The surface that this nanobody covered on its target, a DUF995 domain-containing protein from Alphaproteobacteria, was made of strands and neighbouring loops. It mixed charged and polar side chains with hydrophobic valine and methionine.

Target sequence: MRFHFKSFAMLTMLVGSFTACCSAVNALEINAKNTAGILTAITDKKLINDKGYIILKSDGKIEGMSDGKSVTGDWSEKDGFYCRSMAVGDGRVDIDCQIILNTDDGLIFHRHKGAGRKVGPYKAQ

Starting nanobody: DVQLVESGGGLVQAGGSLRLSCAASGFTFSDYDMYWGRQAPGKGREWVSGIRRGGDKTAYASSVKGRFTISRDNAKNTLYLQMNNLKPEDTALYYCVKADGYSPNLNPSIEFFDYWGQGTQVTVSS

A model of the two together, with the target as the first chain:
Amino acid sequence: MRFHFKSFAMLTMLVGSFTACCSAVNALEINAKNTAGILTAITDKKLINDKGYIILKSDGKIEGMSDGKSVTGDWSEKDGFYCRSMAVGDGRVDIDCQIILNTDDGLIFHRHKGAGRKVGPYKAQ
Amino acid sequence: DVQLVESGGGLVQAGGSLRLSCAASGFTFSDYDMYWGRQAPGKGREWVSGIRRGGDKTAYASSVKGRFTISRDNAKNTLYLQMNNLKPEDTALYYCVKADGYSPNLNPSIEFFDYWGQGTQVTVSS
């Protein structure tokens, strides 16, 4: 069994009126640079990486898929941080509060309020 | 803060053995399940092995089962990987991983990975 972390290569894949590719889906443009503003922009949007996707729902729930396993959980915005806990398959990921960085390569989640490791990138749709 | 320092890598001929160590500090080592991962050149990171916090359960990737043995010494805050019958395919940078949460089968996805070290290089020549 193998796991790996790779940057999601956006399946860009647009074929316009002549040359549409499999990804006619446009990425969501996000202008906000702080975590609270980013959360407002991405709530209820699909956040995609090379392992799957997550959705931060407006009711405070998380849903998604990662590496073929279902993702559920809870999230909130607290003091300018994104705080979440999740179940991934039959395992549990402990609560953590994070900074979200809006970079040219996508969204980066910076664990432990910016003192931990960076996770991502994610593209919002 | 959390530090994980891997050592024991090196150059070894196919069929040989190496013992990796990971010195842990900055957290209560005995409270956490621990893992070894690896990254081959030009490849993504790959889970190799895991061990429960009490040392009473282990798991291995199919590619290393029967050849590698994970162990831990909670009194010394140290994680080990004994690697026997090494193959060129085992060439990689090996990482010690502190996980967050609980994976019942010790094969966590990336969401569980909290910290990892800079790694120790293992190179297996044919």

Every structure here was predicted, and every change in binding was a computer's assessment of such a structure, with nothing measured. Residues are numbered sequentially along each chain, not by an antibody scheme.

The starting nanobody met the target mainly through its CDR3 loop, while its framework residue W116 rested against target R117. Each mutant was made from, and compared with, the parent sequence, meaning the best design up to that point.

The first mutation, P104→A, replaced a CDR3 proline that lay against target D90. The modelled interaction became much weaker. The mutant could not be placed reliably on the target, so there were no new contacts to inspect. Proline restricts the backbone, and alanine may have left the loop too flexible.

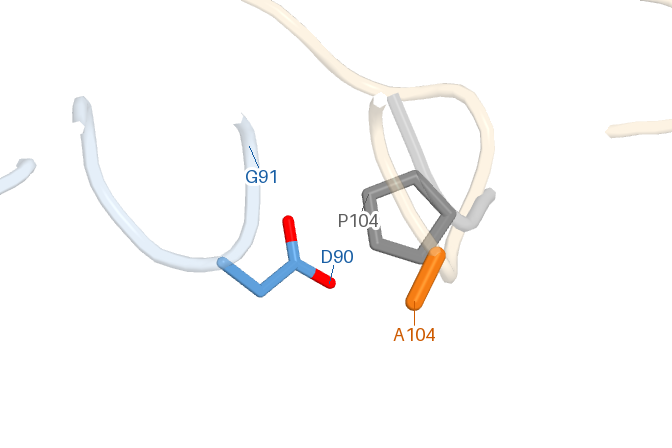
The binder mutation P104→A with target D90 and G91, showing the old side chain in gray, the new one in orange and target residues in blue. Dashes in these pictures mark polar contacts in a single prediction; only those that persist from model to model count as bonds in the text.

Y102→N changed a CDR3 tyrosine whose backbone was hydrogen-bonded to the backbone of target R92. The predicted effect was strongly negative, and no trustworthy binding arrangement emerged. Asparagine has the same backbone groups to offer, so the original contact did not explain the loss.

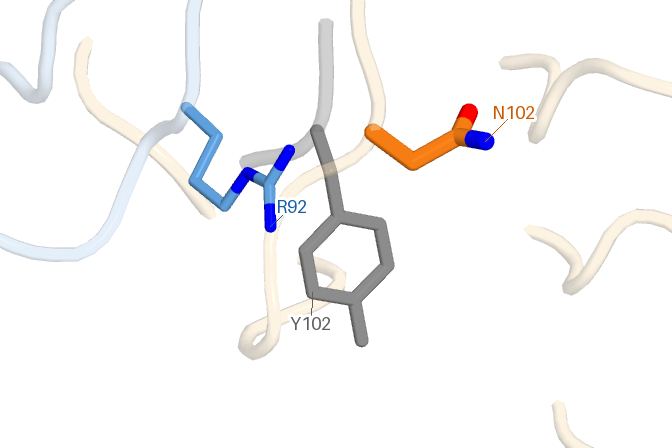
The binder mutation Y102→N with target R92.

Further along CDR3, F112→V shortened a side chain that sat against target V88 and V93. Predicted binding fell steeply, and the nanobody's position became uncertain. Valine is still hydrophobic, but it branches close to the backbone and may have suited the shape of this loop poorly.

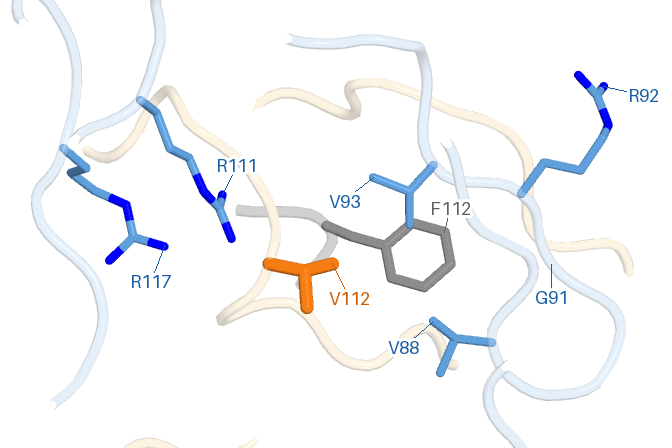
The binder mutation F112→V with target V88, G91, R92, V93, R111 and R117.

S103→G/P104→F altered a CDR3 serine with no lasting target contact, together with the proline beside target D90. The modelled interaction got weaker, again without a dependable placement. Adding glycine and removing proline could both have loosened the loop, although their effects could not be separated. The starting design remained the parent sequence.

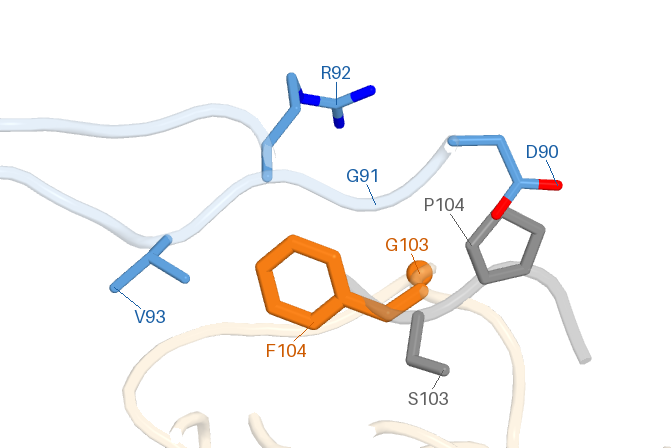
The S103→G/P104→F mutant laid onto the earlier design's pose, with target D90, G91, R92 and V93.

I110→D put a negative charge in place of a CDR3 isoleucine that had no consistent contact with the target. The modelled interaction grew much stronger, and this mutant became the parent sequence. The aspartate lay against target K51 and formed a salt bridge and a backbone hydrogen bond with target R117. Pairing an acid with these basic neighbours probably drove the gain. Elsewhere, binder E111 settled against target V88 and binder Y115 against target G116, while binder F112 left V88 and binder D114 lost its salt bridge to target R111.

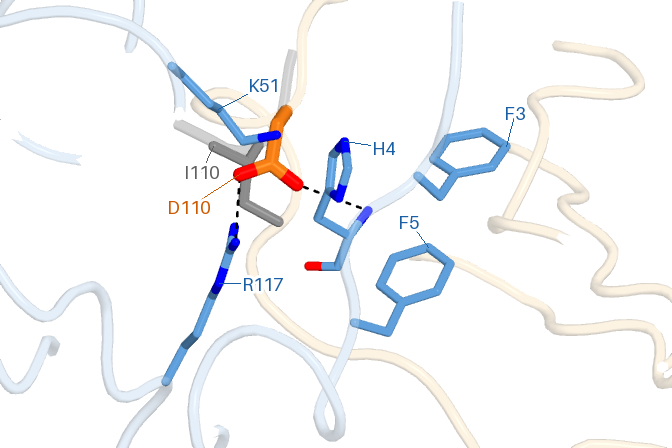
The binder mutation I110→D with target F3, H4, F5, K51 and R117.

N107→F placed an aromatic ring where a CDR3 asparagine only grazed target K69. Predicted binding was essentially unchanged, and the mutation was not kept. Phenylalanine made equally little contact with that lysine, suggesting that the position was too peripheral for extra hydrophobic surface to help.

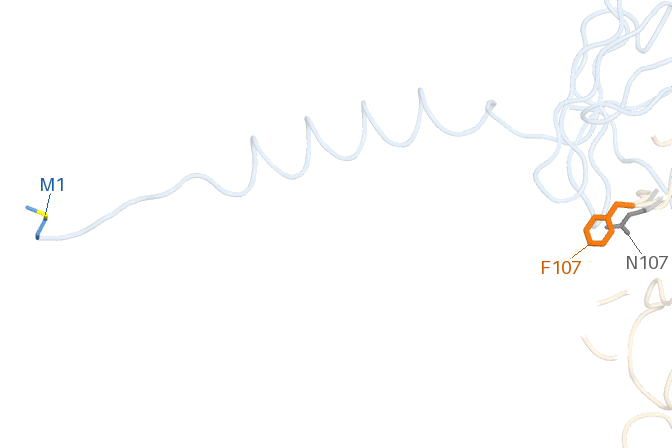
The binder mutation N107→F with target M1.

D100→M/E111→D changed two CDR3 acids. Binder D100 sat near the like charge of target D94. Binder E111 hydrogen-bonded to target S66, leaned on target M86 and V88, and made a backbone hydrogen bond to target R111. The predicted effect was neutral, so the parent sequence stood. The shorter D111 kept the glutamate's contacts, M100 nestled against target V93, D96 and R111, and binder F112 regained target V88. Trading repulsion for packing might have been expected to help, but the contacts did not reveal why there was no net gain.

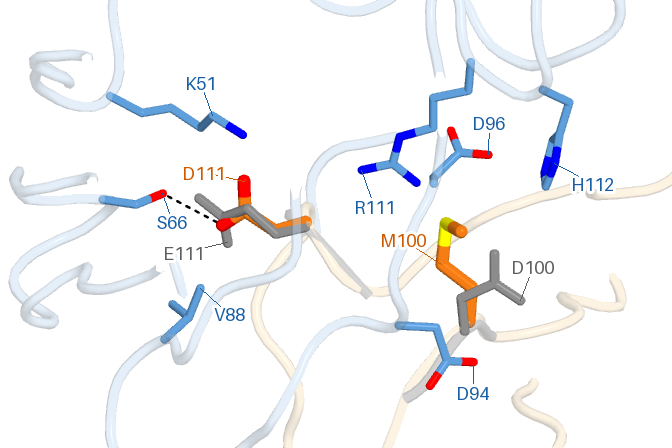
The binder mutations D100→M/E111→D with target K51, S66, V88, D94, D96, R111 and H112.

D110→G removed the binder side chain that engaged target K51 and R117. This weakened the modelled interaction greatly, and the aspartate stayed. Glycine preserved the backbone hydrogen bond to R117 but lost the salt bridge and the contact with K51. Binder E111 also lost its backbone bond to target R111, and binder Y115 left target G116, although binder D114 recovered its salt bridge to R111. Both isoleucine and glycine had now fared much worse than aspartate, pointing to the carboxylate as the useful feature.

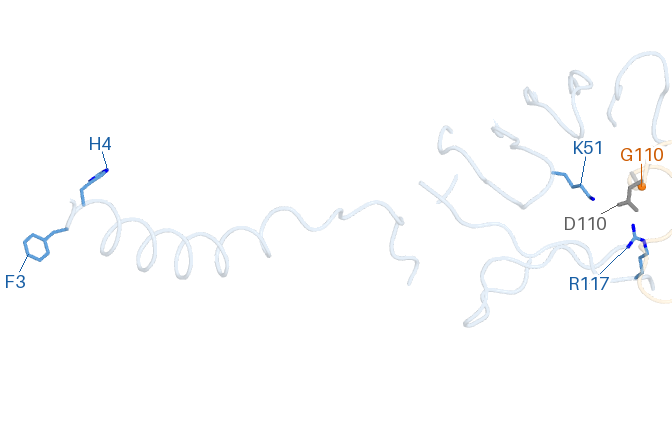
The binder mutation D110→G with target F3, H4, K51 and R117.

Y102→A stripped the ring from the CDR3 residue paired with the backbone of target R92. Predicted binding held about level, and the parent sequence was retained. Alanine made the same backbone bond, and binder F112 again touched target V88. The ring therefore seemed dispensable in this setting. The earlier loss with asparagine may have reflected its different backbone preferences, or a more fragile interface before binder D110 was present.

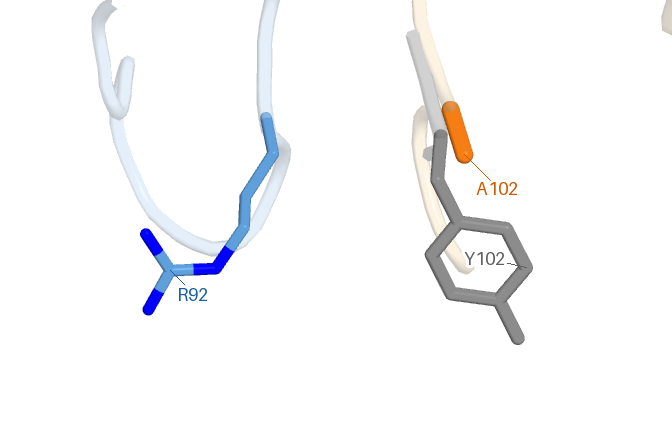
The binder mutation Y102→A with target R92.

In CDR1, Y35→W enlarged an aromatic residue that had no stable contact with the target. The modelled interaction was about as strong as before, and the mutation was set aside. Binder F112 picked up target V88, but the tryptophan itself found no steady partner, which probably explained its lack of effect.

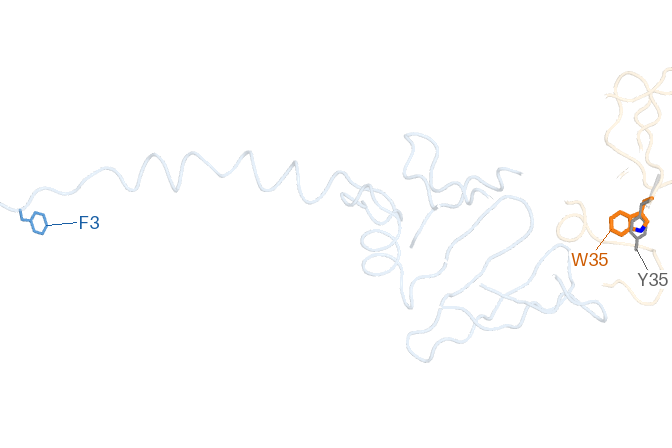
The binder mutation Y35→W with target F3.

G101→F added a large side chain to a CDR3 glycine that made a backbone hydrogen bond to target D94. A large negative effect was predicted, and glycine was kept. The mutant had no reliable position on the target. There may have been no room for the ring, or the loop may have needed backbone angles that glycine adopts most easily.

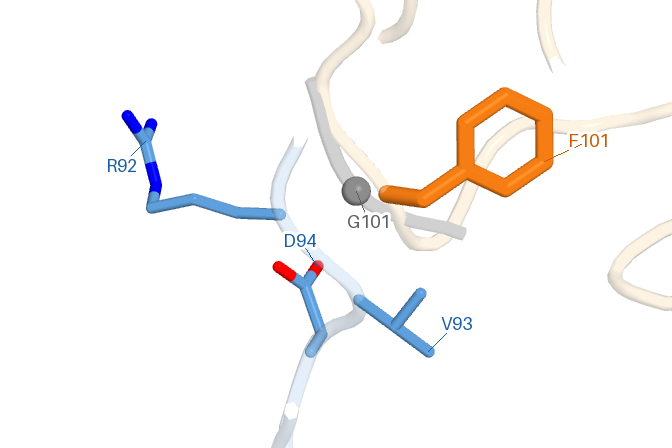
The binder mutation G101→F with target R92, V93 and D94.

F112→E exchanged the CDR3 ring now lying across target G91, R92 and V93 for an acid. The predicted effect was positive, making this mutant the new parent sequence. Glutamate only brushed those residues, but binder D100 gained a backbone-to-backbone hydrogen bond with target D94, and binder S109 came to rest on target V88. The loop may have seated itself better, with a charge that suited the nearby target arginines. A ring was evidently not required here, so the earlier loss with valine may have owed more to its branching or to the different parent sequence.

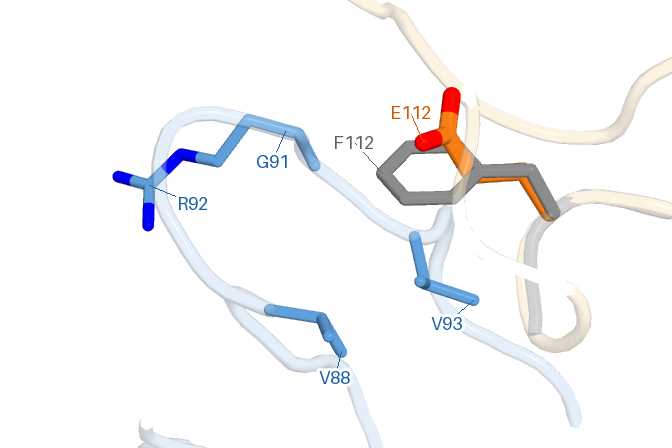
The binder mutation F112→E with target V88, G91, R92 and V93.

E112→N/D114→Q replaced two CDR3 acids with neutral amides. Binder E112 had skimmed target G91, R92 and V93, while binder D114 had pressed against target H112 and hydrogen-bonded to it. The modelled interaction was far weaker, and neither mutation was carried forward. N112 bonded to the backbone of target R92, and Q114 lay against target R111 instead of H112. The binder also lost the backbone bond from D100 to target D94, a salt bridge that D110 had by then formed with target K51, and the hydrogen bond from E111 to target S66. Reduced negative charge may have unsettled the loop, but neither mutation could be blamed alone.

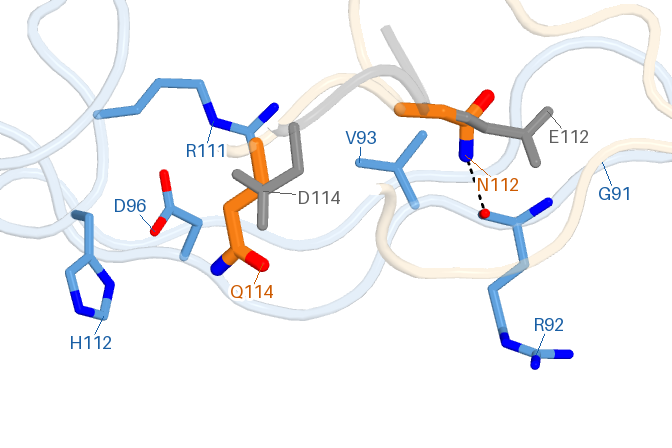
The binder mutations E112→N/D114→Q with target G91, R92, V93, D96, R111 and H112.

F113→Y/Y115→S changed two CDR3 aromatics. Binder F113 made backbone hydrogen bonds to target R111 and R117, and binder Y115 rested on target H112 and G116. The modelled interaction strengthened, and both mutations entered the parent sequence. Y113 kept the backbone bonds, whereas S115 had no persistent target contact. These contacts did not account for the improvement, and neither mutation was tested separately.

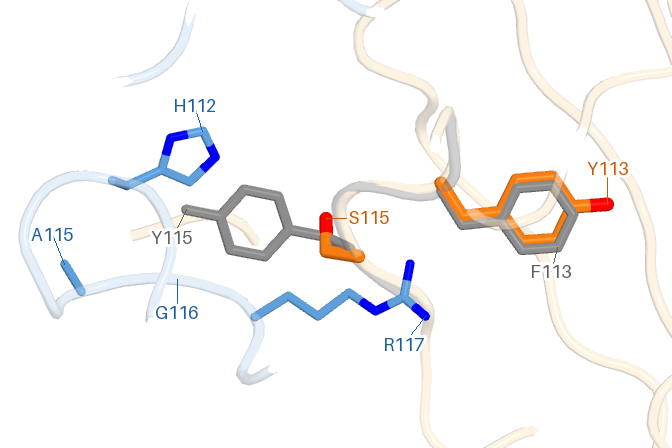
The binder mutations F113→Y/Y115→S with target H112, A115, G116 and R117.

G101→R introduced a long, positive side chain at the CDR3 glycine whose backbone bonded to target D94. The predicted effect was sharply negative, leaving the parent sequence in place. Despite the prospect of pairing with that acid, no convincing complex emerged. Since phenylalanine had behaved similarly, crowding or backbone geometry seemed a likelier cause than charge.

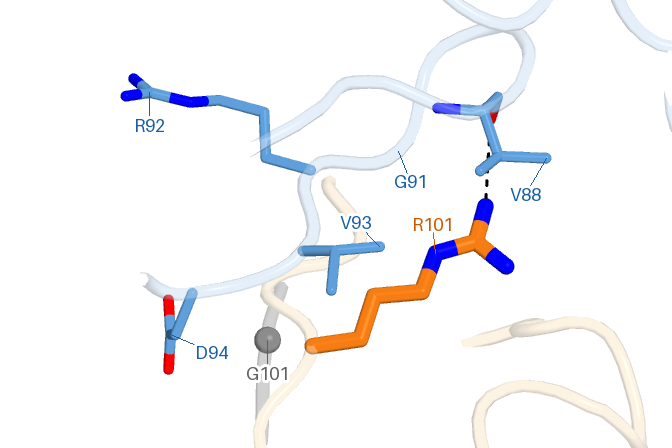
The binder mutation G101→R with target V88, G91, R92, V93 and D94.

The best design overall carried I110→D/F112→E/F113→Y/Y115→S. Its interface was confidently predicted, and its modelled interaction was much stronger than that of the starting nanobody.

Final nanobody: DVQLVESGGGLVQAGGSLRLSCAASGFTFSDYDMYWGRQAPGKGREWVSGIRRGGDKTAYASSVKGRFTISRDNAKNTLYLQMNNLKPEDTALYYCVKADGYSPNLNPSDEEYDSWGQGTQVTVSS

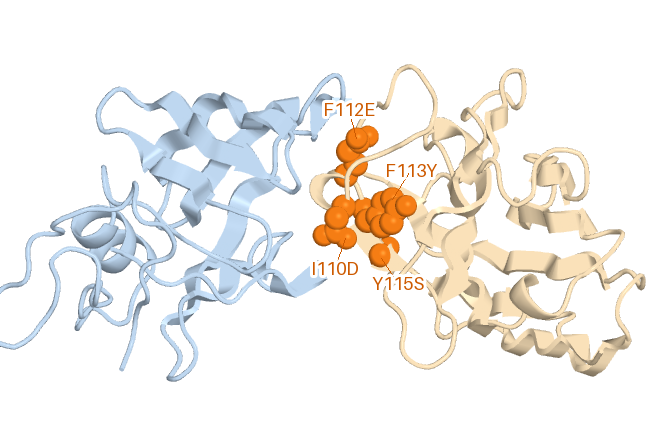
The whole final complex, with the target in pale blue, the binder in pale orange and side chains that differ from the start as orange spheres.

The predictions favored a CDR3 that combined backbone hydrogen bonds with well-placed acids. Binder positions 100 to 102 ran along target R92 to D94, with glycine preferred at 101 and either tyrosine or alanine accepted at 102, while proline at 104 met target D90. The clearest side-chain gain came from aspartate at binder 110, facing target K51 and R117. An acid at binder 111 reached target S66, M86 and V88, and glutamate was preferred to phenylalanine at 112. Binder Y113, favored together with S115, made backbone bonds to target R111 and R117. Binder S109, D114 and W116 completed the interface against target V88, H112 and R117, respectively.

The predictions argued against bulk at binder 101, replacing the proline at 104, removing the acid at 110, or neutralizing 112 and 114 together. Asparagine at 102 and valine at 112 were also disfavored, at least in the starting design, and larger aromatic side chains at the peripheral positions 35 and 107 brought no predicted benefit.